# Antibody Fv mutants against a bacterial GIY-YIG domain-containing protein

Target, a GIY-YIG domain-containing protein: MNYIYILFSNKDKRTYVGSTTDLNRRLSEHQTGKVKATKYRRPLILIYYEKYVSLKEARKREKYLKSSAGRKFIKKNNIVKYNGE

Starting Fv, numbered sequentially along each chain: VH: EVQLVESGGGLVQPGGSLRLSCAASGFTFSDYEMNWVRQAPGKGLEWVGEIYLSDRSYTTHYAESVKGRFTISRDDSKNSLYLQMNSLKTEDTAVYYCARSSPSFGGYDNPELGLAPWGQGTTVTVSS VL: DIVMTQTPLSLSVTPGQPASISCKSSQSLNTFQGYILLNWVLQKPGQSPQRLIYEASNRASGVPDRFSGSGSGTDFTLKISRVEAEDVGVYYCMQFMALPTFGQGTKLEIK

The predicted pose of the binder on its target:
């Protein structure tokens, strides 16, 4: 199983998009400062994820969610809730 | 009222094909993932497969027991979900339910995770 | 695949008495942020399944407060504080951490 996930940083109020085959392990790594890209952006909240059996589909979706079109999708679907949403 | 109504069940011989339909009403169909779940006579529930939304290219996933034989599709303009069943086996005999799931929005306040509502079911019998 | 194991598989209860059903998963159903990807589903005789409990402990709309869910990780419990005649049916736990799978079901009957 391939997971595509979105974290929200309470520090900088921005998102992080990632992928993993083990969602709980990877989230633990983010929260304990073991991921260079997010180490100084903690605390982090899981706000969204999707499941894919195919690695190809997961990589395609990750690329999409990291794009400007993906940011519009995130806003349209209220994935990040402003003012404590 | 949110409703799901399955149809297309019947009697088929092993190796045959059948197409099930699920008509949806009372909600914005294109905003929801859809699932097929089956129940063999006197047995428990078995998840058959799921289909995602257009923004995820209608990606499908299947239980191993049906992979390669069953195909899930949807037509958002007709508020309809389909299950194409090929190479049917006697162990495919079951009541088939469609069920709605919330989009895969794992999130801070998404309270509607899981399968709801379910349709009434349609019966498929595979026997010679 | 995540295996879901229910106990007991059959339960016979005097009306007004409590009932308890256990569900165990082969892997943790907790996300790191505390979401629990476990539902309880009831199928009454001759009816379609209906969602009772989501995220292990939250009652779905219209579900009486005599139903309660608890647990986390791999161990989950559904309790009925006072069983009524309308509660008869088969109860299933179900997970979404991976591709969905169900427990075997627990048949609840009235003595």
């Amino acid at each position: 199983m391939n997971y595509i996930y979105i974290l929200f940083s309470n520090k900088d109020k921005r998102t992080y998009v990632g992928s993993t085959t083990d969602l709980n392990r990877r989230l633990s790594e983010h929260q304990t400062g073991k991921v260079k890209a997010t180490k100084y952006r903690r605390p982090l909240i899981l706000i969204y994820y999707e499941k894919y059996v195919s690695l190809k589909e997961a990589r395609k979706r990750e690329k999409y969610l990291k794009s400007s079109a993906g940011r519009k999708f995130i806003k349209k679907n209220n994935i990040v809730k402003y003012n404590g949403e | 009222e949110v409703q799901l109504v399955e149809s297309g069940g019947g009697l088929v011989q092993p190796g045959g094909s059948l197409r099930l339909s699920c008509a949806a009403s009372g909600f914005t169909f294109s905003d929801y993932e859809m699932n097929w779940v089956r129940q063999a006579p006197g047995k428990g529930l078995e998840w058959v497969g799921e289909i995602y939304l257009s923004d995820r290219s209608y990606t499908t996933h299947y239980a191993e027991s049906v992979k390669g034989r069953f195909t899930i599709s949807r037509d958002d303009s007709k508020n309809s979900l389909y299950l194409q069943m090929n190479s049917l086996k006697t162990e495919d005999t079951a009541v088939y339910y469609c069920a709605r799931s919330s989009p895969s929005f794992g999130g801070y306040d998404n309270p509607e995770l899981g399968l709801a509502p379910w349709g009434q079911g349609t019966t498929v019998t595979v026997s010679s | 695949d995540i295996v879901m194991t229910q106990t007991p598989l059959s339960l016979s209860v005097t009306p007004g008495q409590p009932a308890s059903i256990s569900c165990k998963s082969s892997q943790s159903l907790n996300t790191f942020q505390g979401y629990i990807l476990l539902n309880w589903v009831l199928q009454k005789p001759g009816q379609s399944p209906q969602r009772l409990i989501y995220e292990a402990s939250n009652r779905a709309s219209g579900v009486p407060d005599r139903f309660s869910g608890s647990g986390s990780g791999t161990d989950f419990t559904l309790k009925i504080s006072r069983v009524e005649a309308e509660d008869v049916g088969v109860y299933y736990c179900m997970q979404f951490m991976a591709l969905p799978t169900f427990g075997q079901g627990t048949k609840l009957e009235i003595k």

All structures and binding outcomes here are computed predictions, not measurements.

## Heavy G106P

In the heavy G106P mutant, predicted recognition of the target is about equal to that of the parent, the starting Fv. The CDR-H3 glycine grazes target I47 and Y48, while proline finds no lasting partner. Elsewhere, heavy D55 comes near the like-charged target E50. The parent stays.

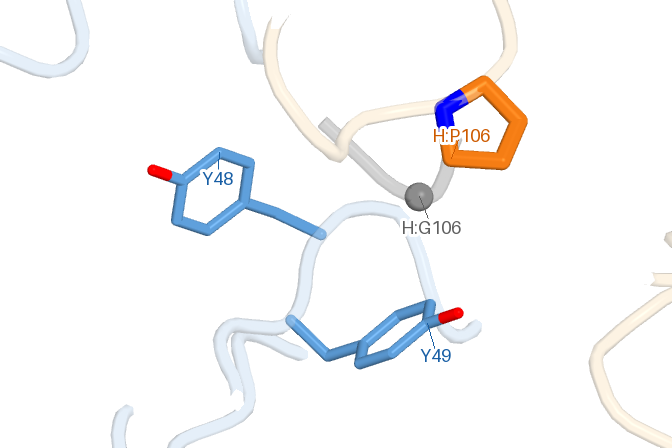
Heavy G106P, with the old residue in gray, the new one in orange and target Y48 and Y49 in blue. Each close-up shows one of several predicted models, with close polar atoms joined by dashes; the text follows the consensus of the predictions, so the two can differ.

## Heavy Y108H

With heavy Y108H, modelled binding stays level. The CDR-H3 tyrosine brushes target I47, and histidine brushes target N78, I79 and K81 instead. Neither ring is firmly engaged, so the exchange probably matters little. Tyrosine is retained.

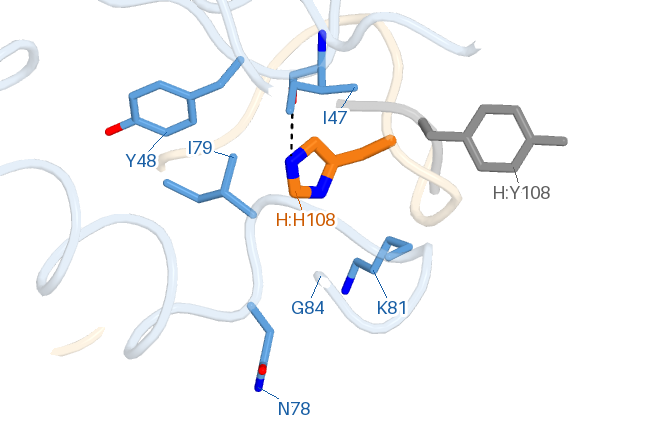
Heavy Y108H with target I47, Y48, N78, I79 and K81.

## Light L99I

Light L99I is predicted to bind the target much as the parent does. The CDR-L3 leucine lies against target M1 and V53, whereas isoleucine keeps only V53. Heavy G106 and E112 gain hydrogen bonds to target Y49, and E112 gains a salt bridge to target K51, but light A98 loses its backbone bond to that lysine. These shifts may cancel, and leucine stays.

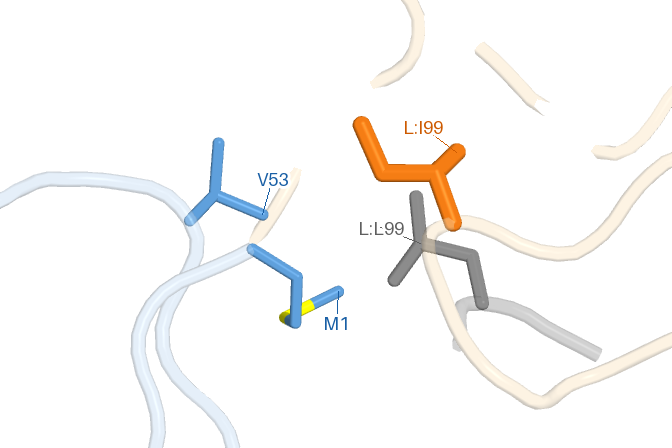
Light L99I with target M1 and V53.

## Light T31L

Assessed by computation, light T31L far outperforms the parent. The CDR-L1 threonine only skims target N24, while leucine settles against target L23, L46 and Y49. Covering this hydrophobic patch with a longer, nonpolar side chain likely explains the gain, which comes even though heavy D55 nears the like-charged target E50. This mutant becomes the parent.

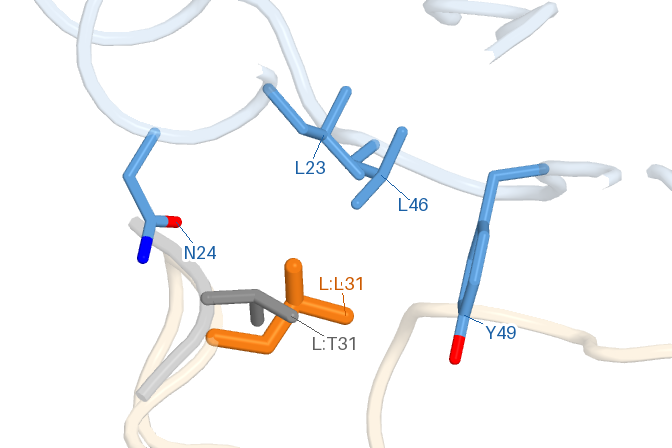
Light T31L with target L23, N24, L46 and Y49.

## Heavy G106L

Heavy G106L improves predicted binding. In the current parent, the glycine shares a main-chain hydrogen bond with target I47. Leucine preserves it and lays its side chain across target L46, I47 and Y49, while neighboring heavy F105 gains contact with target N77.

The benefit plausibly comes from covering more of the nonpolar surface that light L31 meets. Proline, tried in the earlier parent, has less reach and no backbone NH to donate. G106L is carried forward.

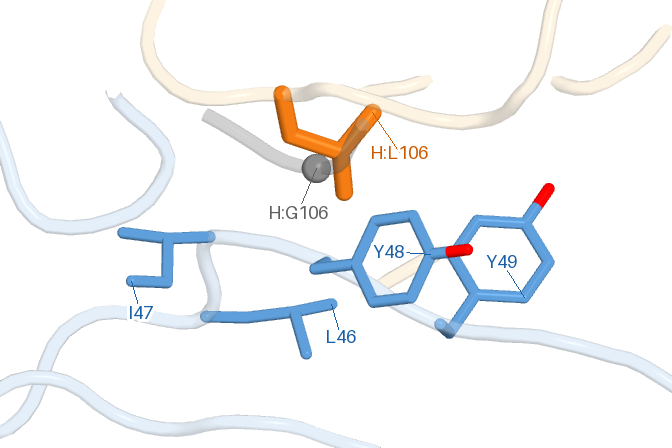
Heavy G106L with target L46, I47, Y48 and Y49.

## Heavy E33Y

In the heavy E33Y mutant, computed recognition of the target is improved over the parent. The CDR-H1 glutamate has no stable contact, and tyrosine only grazes target Y48 and E50, so direct contacts explain little.

Nearby, heavy R56 gains a hydrogen bond to target Y48 and contact with target F73, while heavy D55 leaves both F73 and the like-charged target E50. Removing a negative charge near that target glutamate may help CDR-H2 settle. E33Y joins the parent.

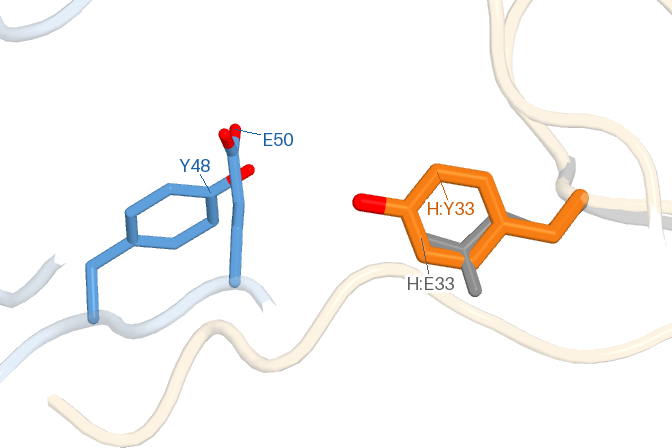
Heavy E33Y with target Y48 and E50.

## Heavy Y108K

Given heavy Y108K, predicted binding holds level. Neither the tyrosine in this parent nor the lysine engages the target consistently, so the added positive charge appears to have no partner. The mutation is set aside.

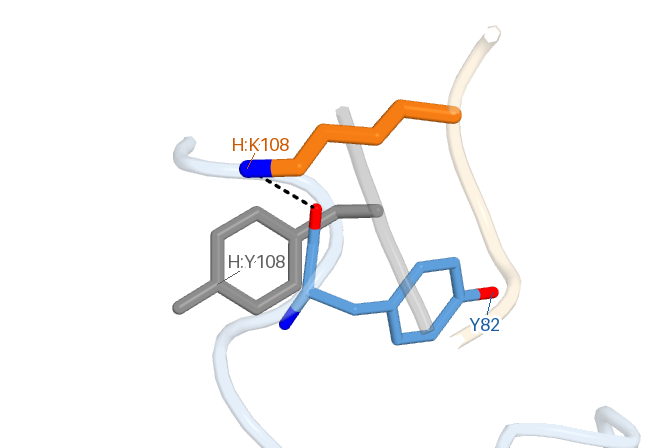
Heavy Y108K with target Y82, the parent overlaid on the mutant's pose.

## Heavy Y108E

Heavy Y108E is expected to bind just about as the parent does. Glutamate makes a glancing contact with target N78, where tyrosine has no steady one. With histidine, lysine and glutamate all tolerated, this side chain seems peripheral. Tyrosine remains.

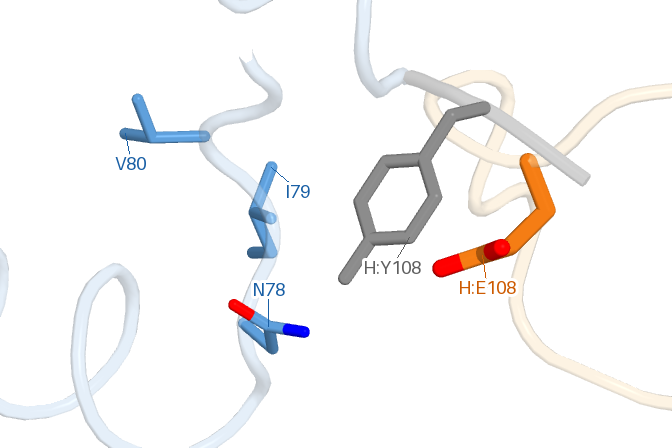
Heavy Y108E with target N78, I79 and V80.

## Heavy R56N

As modelled, heavy R56N performs like the parent. The CDR-H2 arginine forms a salt bridge with target E50, hydrogen-bonds to target Y48 and leans on target F73 and R61, the latter a like charge. Asparagine instead hydrogen-bonds to target E50 and Y52, while heavy D55 gains a bond to target Y64 and contact with target F73. These contacts and the relief of repulsion may offset the lost salt bridge. The parent keeps arginine.

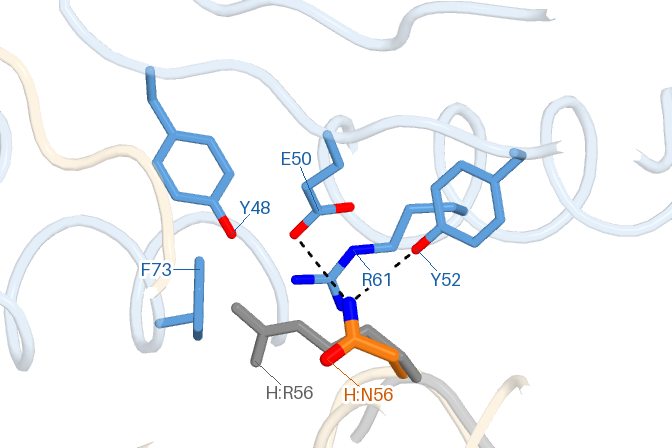
Heavy R56N with target Y48, E50, Y52, R61 and F73.

## Light L31F

Light L31F weakens predicted binding. Phenylalanine meets the same target L23, L46 and Y49 as leucine, and light F32 even adds contact with target L46, so the contacts alone do not explain the loss. Perhaps the rigid ring fits the patch less well, with threonine too short and leucine a closer match. Leucine is kept.

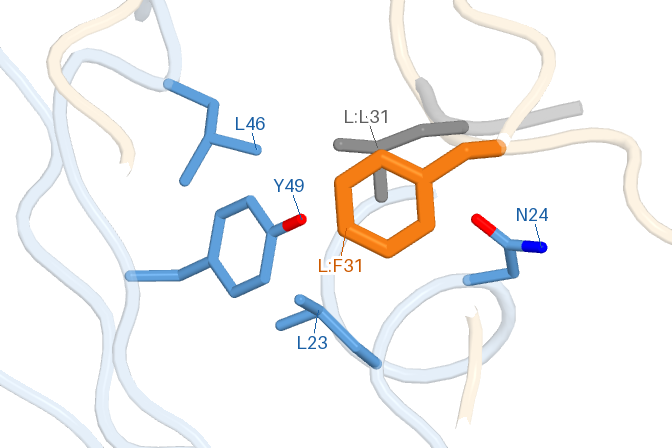
Light L31F with target L23, N24, L46 and Y49.

## Heavy D55V

In the heavy D55V mutant, predicted recognition is far poorer than in the parent. The CDR-H2 aspartate holds target R61 through a salt bridge and a backbone hydrogen bond. Valine gives these up and rests against target Y64 and F73.

Heavy R56 also loses its hold on target Y48 and F73, and heavy S57 its bond to target K60. The aspartate appears to anchor the loop in a way that nonpolar contact cannot replace, and it stays.

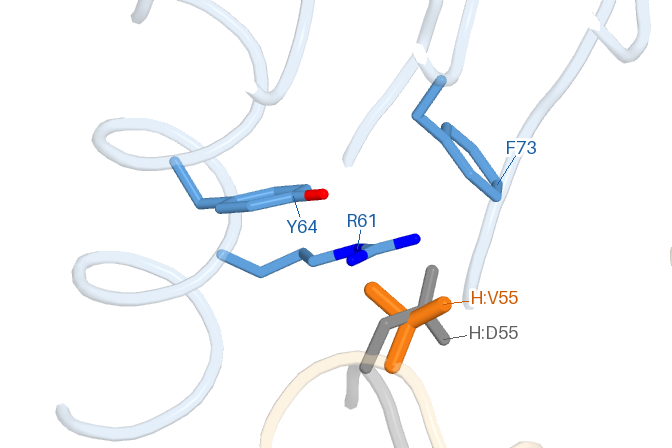
Heavy D55V with target R61, Y64 and F73.

## Heavy S57F

With heavy S57F, computed binding stays level. The CDR-H2 serine hydrogen-bonds to target K60, whereas phenylalanine lies along the target helix at K60, R61 and Y64. A polar bond seems to be traded evenly for broader surface contact. Serine is retained.

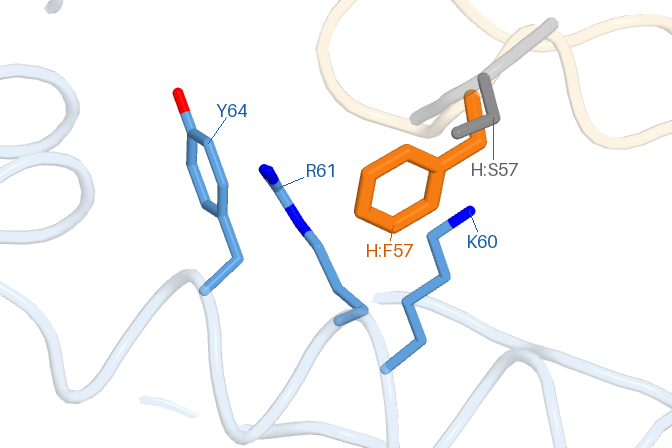
Heavy S57F with target K60, R61 and Y64.

## Heavy D55E

Heavy D55E is predicted to bind the target more loosely. Glutamate keeps the charge but loses the salt bridge and backbone bond to target R61, lying against target F73 instead. Heavy R56 parts from that ring, and heavy S57 from target K60. Taken with the valine result, this suggests that the site needs aspartate's short reach as well as its charge. The parent is unchanged.

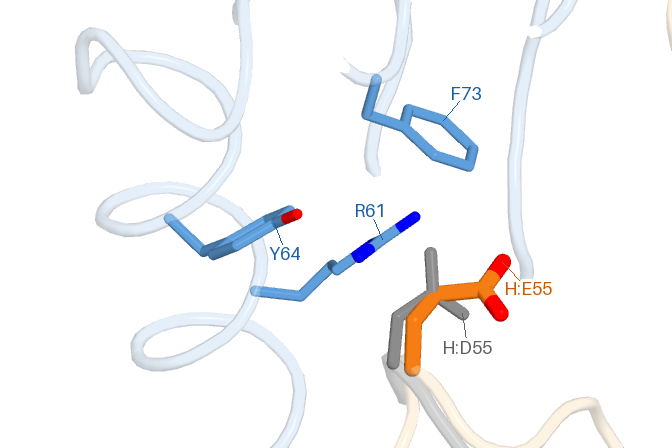
Heavy D55E with target R61, Y64 and F73.

## Heavy S104N

In the prediction, heavy S104N performs on a par with the parent. Both residues sit against target Y49 from CDR-H3, and asparagine adds hydrogen bonding to its backbone. Such bonds may only repay the cost of taking polar groups out of water. Serine stays.

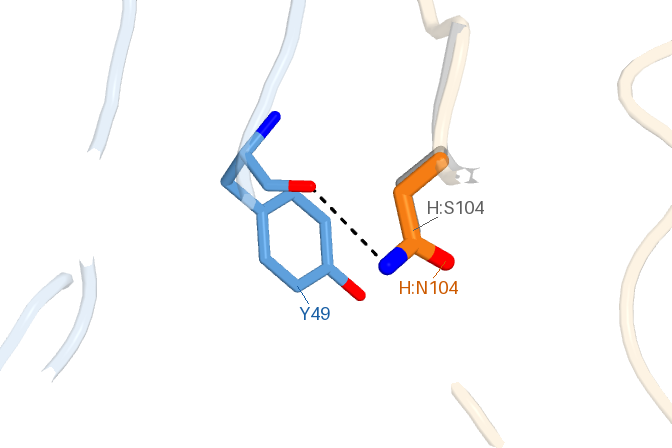
Heavy S104N with target Y49.

## Light F32I

Light F32I has no appreciable effect on modelled binding. Like phenylalanine, isoleucine bonds through its backbone to target N24 and contacts target L27 and Q31 on the same helix. This CDR-L1 position apparently does not require an aromatic ring. The mutation is not carried forward.

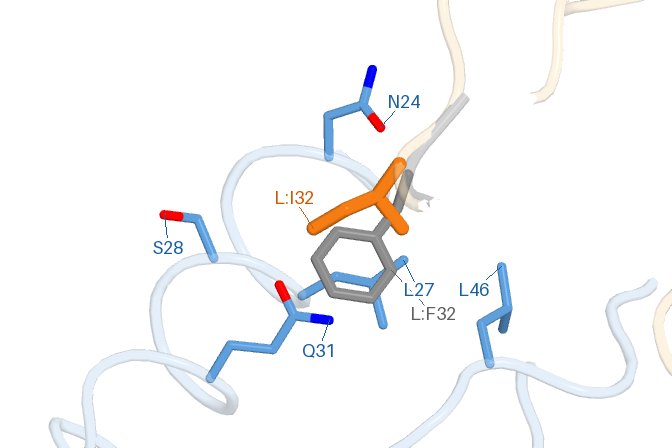
Light F32I with target N24, L27, S28, Q31 and L46.

## Heavy P103H

In the heavy P103H mutant, computed recognition is far poorer than in the parent. Proline only skims target Y48 and histidine only skims target Y49, while heavy Y108 gains contact with target Y82. These contacts do not account for so large a drop. Proline may shape CDR-H3 for pairing with the target strand, or histidine may be too bulky here. Proline remains.

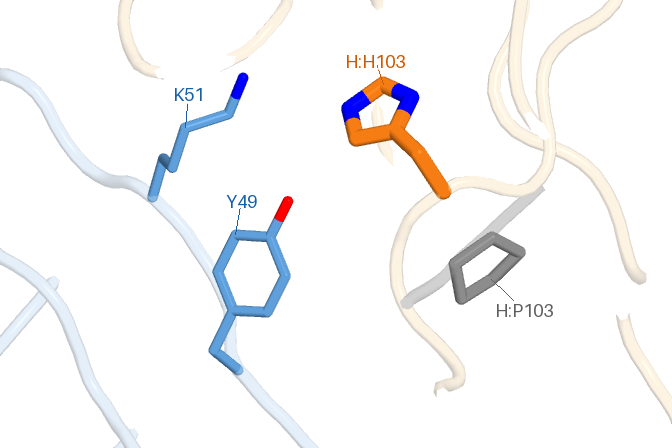
Heavy P103H with target Y49 and K51, the parent overlaid on the mutant's pose.

## Light F96D

Given light F96D, predicted binding stays level. The CDR-L3 backbone bonds to target K51 with either residue, and aspartate adds a salt bridge to that lysine. The cost of desolvating the charges may absorb the benefit. Phenylalanine is kept.

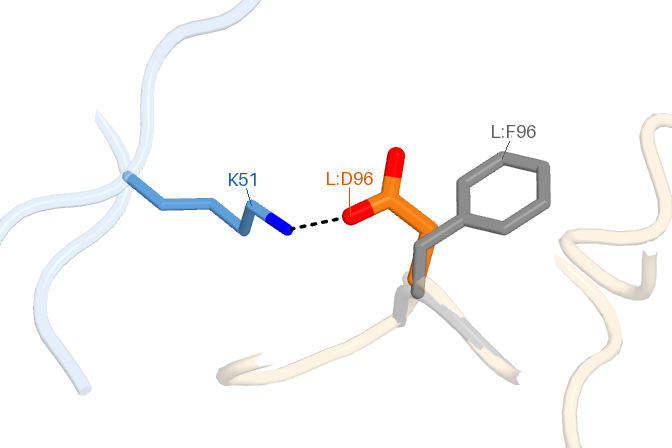
Light F96D with target K51.

## The resulting Fv

The best design carries light T31L, heavy G106L and heavy E33Y, and is predicted to bind far better than the start, with a confidently modelled interface.

Its sequence: VH: EVQLVESGGGLVQPGGSLRLSCAASGFTFSDYYMNWVRQAPGKGLEWVGEIYLSDRSYTTHYAESVKGRFTISRDDSKNSLYLQMNSLKTEDTAVYYCARSSPSFLGYDNPELGLAPWGQGTTVTVSS VL: DIVMTQTPLSLSVTPGQPASISCKSSQSLNLFQGYILLNWVLQKPGQSPQRLIYEASNRASGVPDRFSGSGSGTDFTLKISRVEAEDVGVYYCMQFMALPTFGQGTKLEIK

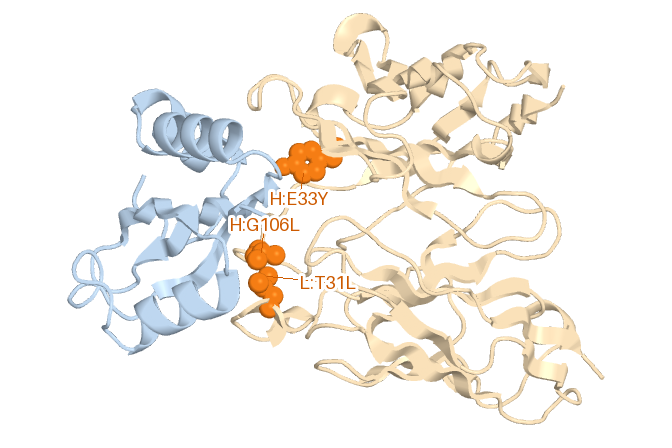
The whole final complex, with the target in pale blue, the Fv in pale orange and the side chains that differ from the start as orange spheres.

## What this target wants from a binder

The predictions favor aliphatic cover for the target patch formed by L23, L46, I47 and Y49. Leucine suits both light 31 and heavy 106, with the backbone of heavy 106 and 107 bonding to target I47. On the polar side, they favor aspartate at heavy 55 to pair with target R61, and tyrosine over glutamate at heavy 33, near target E50. Proline is preferred at heavy 103, possibly for loop shape. Heavy Y52 and H61 and the light CDR-L3 loop also hold the target's K51 to V53 stretch, although those two heavy positions are untested.

The substitutions to avoid, by these predictions, are phenylalanine or a return to threonine at light 31, valine or glutamate at heavy 55, and histidine at heavy 103. Heavy 56, 57, 104 and 108 and light 32, 96 and 99 tolerate the replacements tried, but new hydrogen bonds or salt bridges there bring no clear gain in predicted binding.